User: A glutamate on a helix near the target's C-terminus sits among hydrophobic residues. What suits such a site? The target is a bacterial DUF1611 domain-containing protein: MTPRLRVVDSITELRPGLDAGCLAVSGSHGGISSAQYAWAARPLLAVFNDAGVGKDRAGLAALPFLQGHGIAACTVGHHSARIGEARSTLDEGVISHCNERALALGAAPGQACAALIERLMGGAG
The starting nanobody is: EVQLVESGGGLVQAGESLRLSCAASGSISDAFAVGWYRQPPGKQREGVAAIFRNGSLDYAESVKGRFAISKANAKNTVYLQMNSLRPEDTAVYYCKVLFDYGLYWGQGTQVTVSS

Predicted starting complex, target first:
């Protein structure tokens, strides 16, 4: 089954109950507030901007949080994509960090976000 | 809704070439990705080639150097040039167009390569 793609400038645009199982490409930072919105919508994968990682790795906090809730999550590097612009995340983003569930889907640091998303949207028919 | 119609398939001998076309009923210029997939007999559908909106290309390792994907946005058409065909390239070939908001598949065209 091929997941739906949701390209949303803010992770708050995901719709609980309607977007479950989607591939969510967002312009949001990977902090804990973003993670809580992603968790409410239960995507298959959520992609964030690492926001330069930040103090205490705050820009990556979504990764372990969502891992603990069974949701794959990864970030694109802040120099590779404009924060707040999901199309920049999708078209220009380079994966910078992944939780274990995202690695299991084939995400890897250094990978183009576009390539990851296209592959996941082209899975066995 | 976008409709995709493939053409150019057929029966050819190993070593020959074919060019597949995929005509879209609407604009593909803003598609996030356009590409070709194939389903060999008794196997799962697999990716062959893709063009991304950012201009980058991707090819399956088994076709690199032999196949070339291109598109003509003005004609809403995606092409796959298949050179040096081999029996293992035998498959139904499908066109895919992926927008941020929707995914569309063609009905497929049969390519058969005899030895």
């Amino acid at each position: 089954m091929t997941p739906r793609l949701r390209v949303v400038d803010s992770i708050t645009e995901l719709r609980p109950g309607l977007d479950a199982g989607c591939l969510a490409v967002s312009g949001s930072h990977g902090g804990i507030s973003s993670a809580q919105y992603a968790w409410a919508a239960r995507p298959l994968l959520a992609v964030f901007n690492d926001a330069g990682v930040g103090k205490d790795r705050a820009g990556l906090a979504a990764l372990p949080f969502l891992q603990g809730h069974g949701i794959a999550a990864c970030t694109v590097g802040h120099h590779s994509a404009r924060i707040g612009e999901a199309r920049s995340t999708l078209d220009e983003g380079v994966i910078s960090h992944c939780n274990e569930r995202a690695l299991a889907l084939g995400a890897a640091p250094g990978q183009a976000c576009a390539a990851l998303i296209e592959r996941l949207m082209g899975g066995a028919g | 809704e976008v409709q995709l119609v493939e053409s150019g398939g057929g029966l050819v001998q190993a070593g020959e070439s074919l060019r597949l076309s995929c005509a879209a009923s609407g604009s593909i210029s803003d598609a996030f990705a356009v590409g070709w997939y194939r389903q060999p007999p008794g196997k799962q559908r697999e990716g062959v080639a893709a063009i991304f909106r950012n201009g980058s290309l991707d090819y399956a390792e088994s076709v690199k150097g032999r196949f070339a994907i291109s598109k003509a946005n003005a004609k809403n058409t995606v092409y796959l040039q298949m050179n040096s065909l081999r029996p293992e390239d035998t498959a139904v070939y499908y066109c895919k167009v992926l927008f941020d908001y929707g995914l569309y598949w063609g009905q497929g065209t049969q390519v058969t390569v005899s030895s």

Advisor: Target Glu118 meets binder Tyr37, Lys96, Phe32 and Phe52, with numbering sequential along each chain. Every structure and binding effect here is computed, not measured.

User: Binder Asp30 salt-bridges target Arg87, and binder Lys96 does likewise with Glu118. Is D30E/K96L tolerated?

Advisor: No, predicted affinity falls sharply, with no reliable pose. Glutamate keeps its charge, whereas leucine cannot pair with Glu118, making K96L the likelier cause.

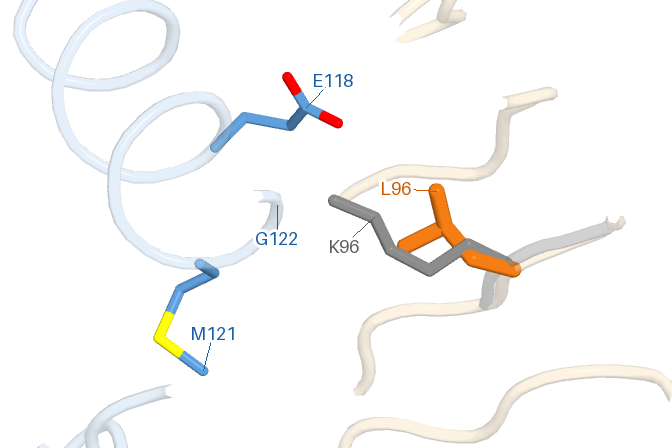
K96L on the incumbent's pose, old side chain gray and new orange, with target Glu118, Met121 and Gly122 in blue. Each close-up shows one of several predicted models, with close polar atoms joined by dashes; a bond that most other predictions lack is treated as absent in the text.

User: Binder Arg53 salt-bridges target Asp91 and lies against Arg87; binder Leu103 touches target Thr2. Does R53L/L103R tighten or loosen the modelled complex?

Advisor: It loosens it greatly, leaving the placement uncertain. Easing repulsion from Arg87 may not repay losing the Asp91 pairing, though L103R could also hurt.

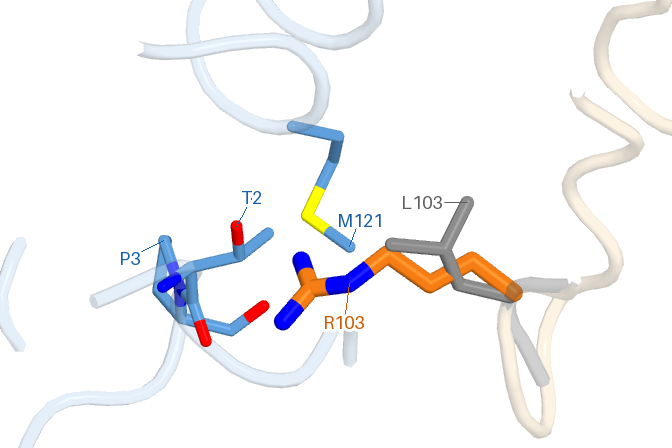
L103R on the incumbent's pose, near target Thr2 and Met121.

User: Binder Phe52 covers target Ala114, Ala115 and Glu118, while Asp100 touches target Val7. Is F52L/D100E stronger or weaker?

Advisor: Much weaker in prediction, without a dependable pose. Leucine may cover those small helix residues less well than a flat ring.

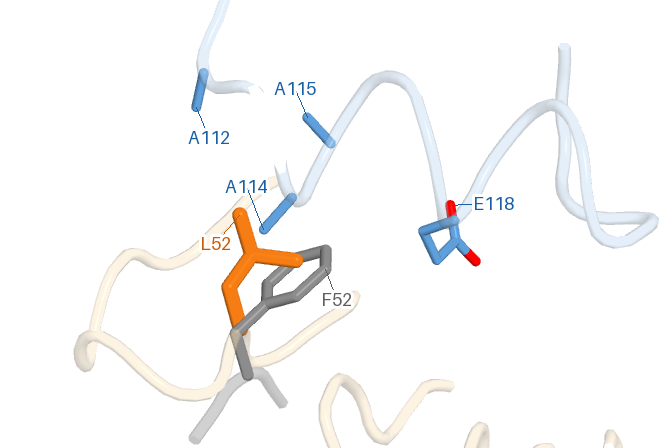
F52L beside target Ala114, Ala115 and Glu118.

User: R53Y/L103T changes the partners of target Asp91 and Thr2. Is binding up, down or flat?

Advisor: Far down, and the model settles on no pose. Tyrosine lacks arginine's charge and threonine is less hydrophobic than leucine; either could matter.

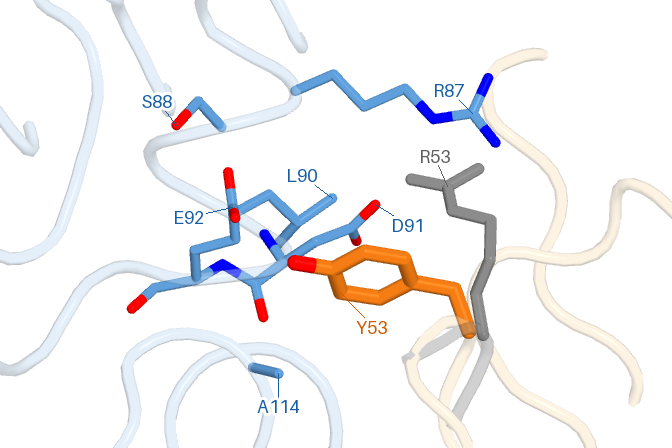
R53Y on the incumbent's pose, near target Arg87 and Asp91.

User: Does D30S/L98V, changing the partners of target Arg87 and Met121, make a better or worse binder?

Advisor: A worse one, as predicted. Val98 still touches Met121, but Ser30 makes no lasting contact and binder Tyr37 leaves target Gly122. The lost salt bridge may contribute.

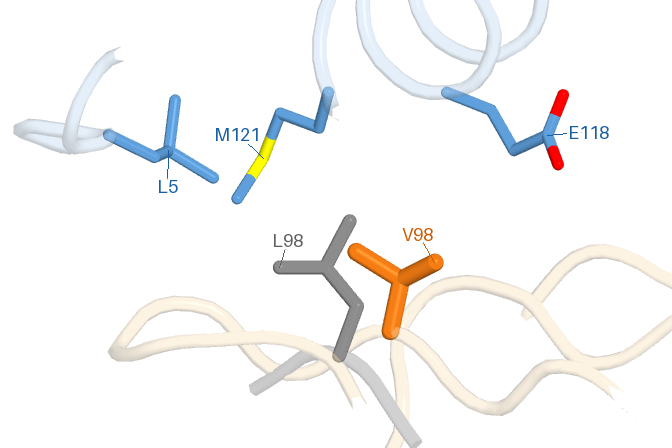
L98V with target Leu5, Glu118 and Met121.

User: Is D30P/F52L tolerated, where the old residues meet target Arg87 and the Glu118 helix?

Advisor: No, predicted affinity drops steeply and the pose is unresolved. F52L is again suspect, but proline also removes a charge and may distort CDR1.

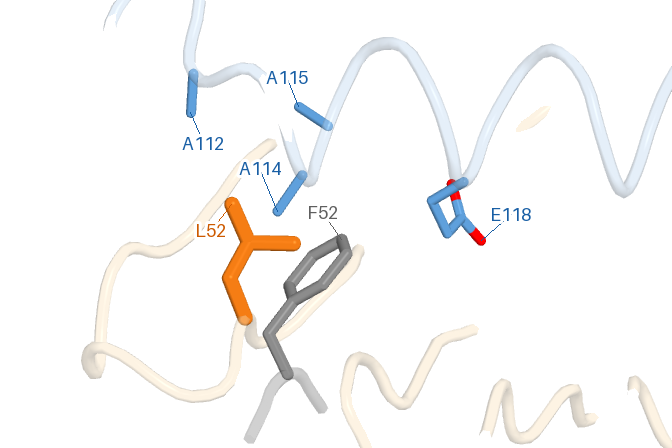
F52L near target Ala112, Ala114, Ala115 and Glu118.

User: Binder Ala33 grazes target Glu118, and Leu57 has no regular contact. Does A33S/L57I tighten or loosen the complex?

Advisor: It tightens the modelled complex and becomes the incumbent. Ser33 hydrogen-bonds to Glu118, plausibly helping, while Ile57 stays off the target. Binder Leu98 gains target Leu5 and Asp100 pairs with target Arg87, although both interface phenylalanines lose some packing.

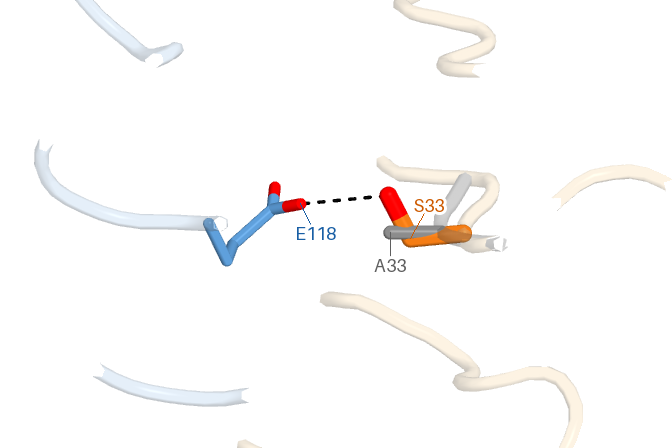
A33S beside target Glu118.

User: Binder Asn54 hydrogen-bonds to target Asp91's backbone; Asp100 meets target Val7 and Arg87. Is N54S/D100E stronger or weaker?

Advisor: Far weaker in the model. Glu100 keeps both contacts, but Ser54 hardly reaches Asp91, suggesting it is too short. Binder Asp30's salt bridge and Ser33's hydrogen bond also go.

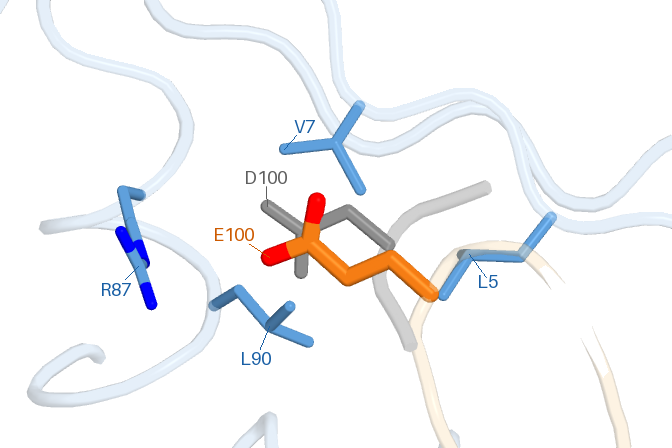
D100E with target Leu5, Val7 and Arg87.

User: Binder Ala50 skims target Glu118, and Leu98 touches target Leu5 and Met121. Up, down or flat for A50L/L98V?

Advisor: Sharply down, by prediction. Leu50 presses on Glu118, perhaps crowding its polar partners. Val98 loses Leu5, and binder Leu103 loses target Thr2.

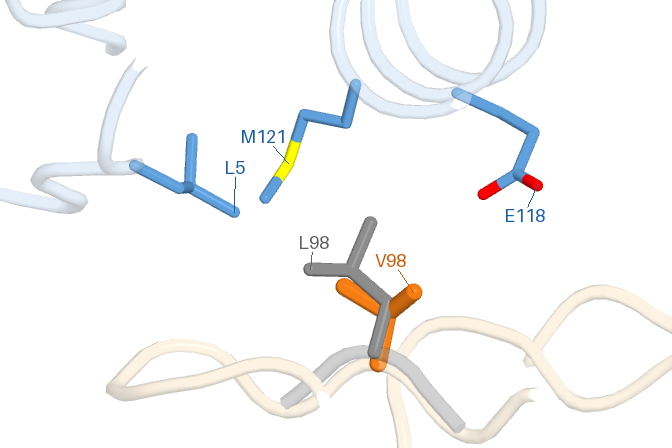
L98V near target Leu5, Glu118 and Met121.

User: Binder Arg53 still pairs with target Asp91, and Leu103 now touches target Thr2 and Met121. Is R53T/L103F better or worse?

Advisor: Much worse in prediction, with no trustworthy pose. Threonine cannot replace the salt bridge, and phenylalanine may be too bulky.

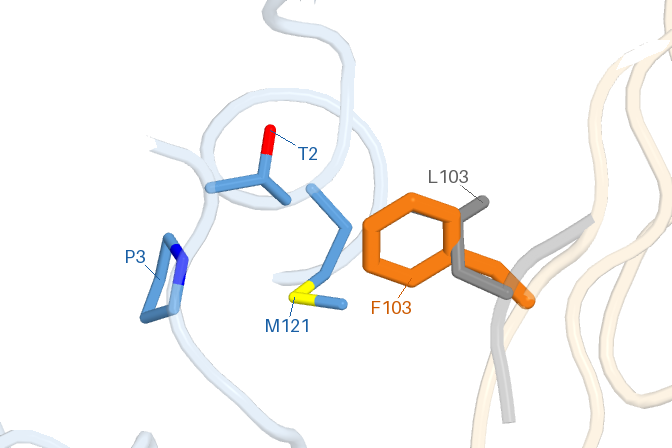
L103F on the incumbent's pose, near target Thr2 and Met121.

User: Is R53W/K96M tolerated, replacing the partners of target Asp91 and Glu118?

Advisor: No, expected affinity falls heavily and no clear pose emerges. Both acids lose their positive partners, which hydrophobic bulk apparently cannot replace.

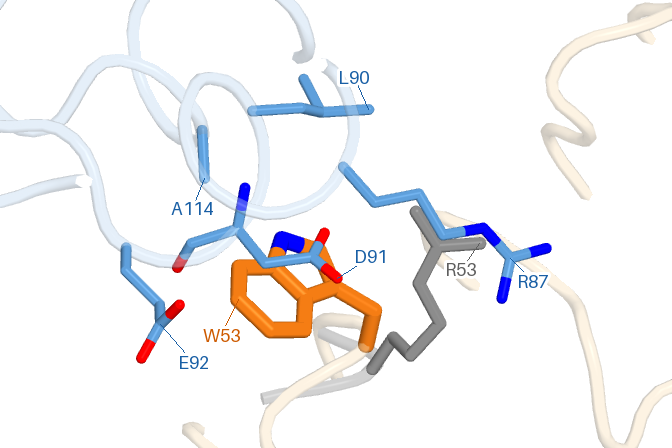
R53W on the incumbent's pose, near target Arg87, Leu90 and Asp91.

User: Binder Ser56 has no stable contact, while Asp100 meets target Val7 and Arg87. Does S56R/D100E tighten or loosen the complex?

Advisor: It tightens it in the model, giving a new incumbent. Arg56 reaches target Ala112, and Glu100 adds packing against Arg87; longer reach may help both. Binder Asp30's salt bridge and Ser33's hydrogen bond vanish, so neither seems essential. D100E's earlier losses may reflect its companion mutations.

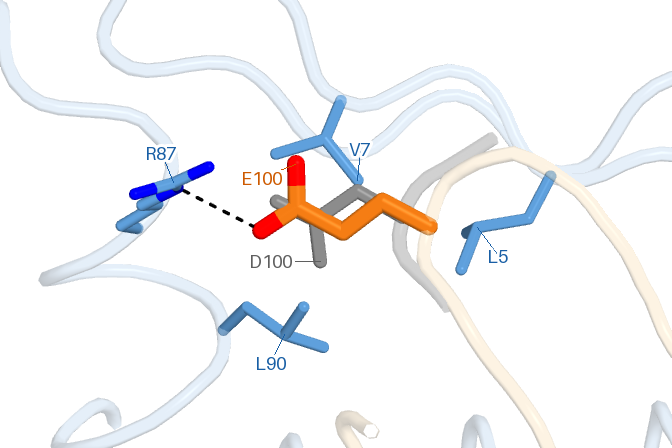
D100E beside target Val7, Arg87 and Leu90.

User: Binder Arg53 pairs with target Asp91, and Asp58 brushes target Ala115. Is R53N/D58Y stronger or weaker?

Advisor: Predicted to be much weaker, with an uncertain pose. Losing arginine's charge fits the earlier pattern, but tyrosine's share is unknown.

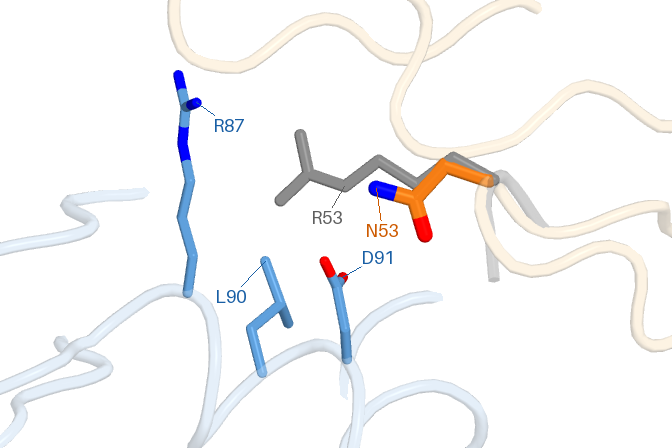
R53N on the incumbent's pose, near target Arg87 and Asp91.

User: Binder Leu98 touches target Met121, and Leu103 touches target Thr2. Up, down or flat for L98V/L103V?

Advisor: Up in the model, so this becomes the incumbent. Both valines touch Met121, Val103 keeps Thr2, and binder Phe32 regains target Ile117 and Glu118. Smaller side chains may let the helix sit closer, but L98V also appears in two losing variants, so context seems to matter.

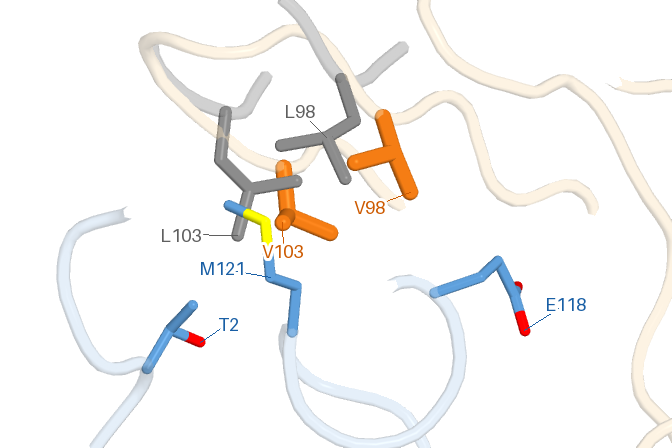
L98V/L103V with target Thr2, Glu118 and Met121.

User: Binder Phe32 spans target Leu90, Ala114, Ile117 and Glu118, while Arg53 salt-bridges Asp91. Is F32L/R53N better or worse?

Advisor: Far worse, as modelled. Leu32 retains only Leu90, and Asn53 offers Asp91 just a hydrogen bond. Reduced coverage and lost charge probably both cost.

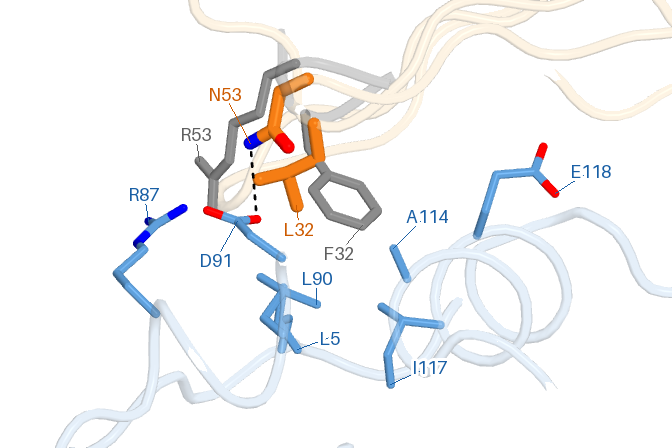
F32L/R53N with target Leu90, Asp91, Ala114 and Ile117.

User: Binder Phe52 lies on target Ala114, Ala115 and Glu118, and Arg56 on Ala112. Is F52G/R56K tolerated?

Advisor: No, predicted affinity drops greatly, with no convincing pose. Lysine preserves the charge, so deleting the ring is the likelier cause.

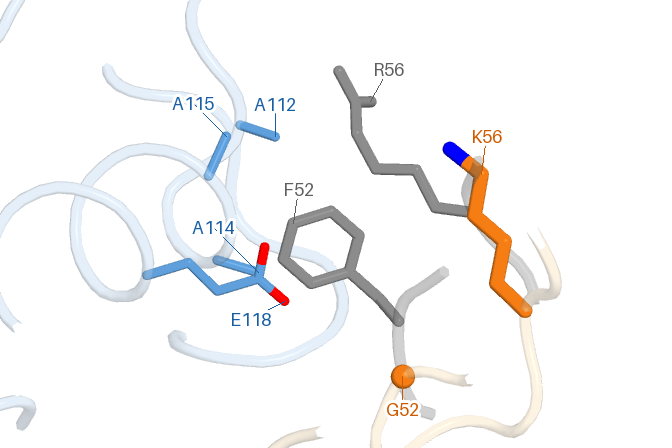
F52G/R56K near target Ala112, Ala114, Ala115 and Glu118.

User: Which design is best overall?

Advisor: The one carrying A33S/S56R/L57I/L98V/D100E/L103V, predicted to bind far better than the start, with a confidently modelled interface: EVQLVESGGGLVQAGESLRLSCAASGSISDAFSVGWYRQPPGKQREGVAAIFRNGRIDYAESVKGRFAISKANAKNTVYLQMNSLRPEDTAVYYCKVVFEYGVYWGQGTQVTVSS

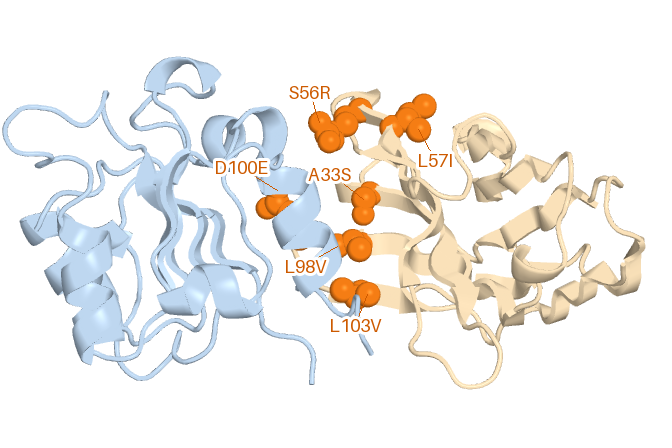
The final complex, target pale blue and binder pale orange, with mutated side chains as orange spheres.

User: What does this target want from a binder?

Advisor: The predictions favor aromatic rings at binder positions 32 and 52, covering target Leu90 and the helix from Ala114 to Glu118. They favor positive partners for the target's acids, Lys96 for Glu118 and Arg53 for Asp91, supported by hydrogen bonds from Tyr37 and Asn54. At the edges, the best design places two valines against target Met121, Arg56 against Ala112 and Glu100 against Leu5.

They disfavor neutralizing binder positions 53 or 96, shrinking either ring or Asn54, and adding bulk at 50. Because all mutations come in pairs, each single-position preference remains an inference.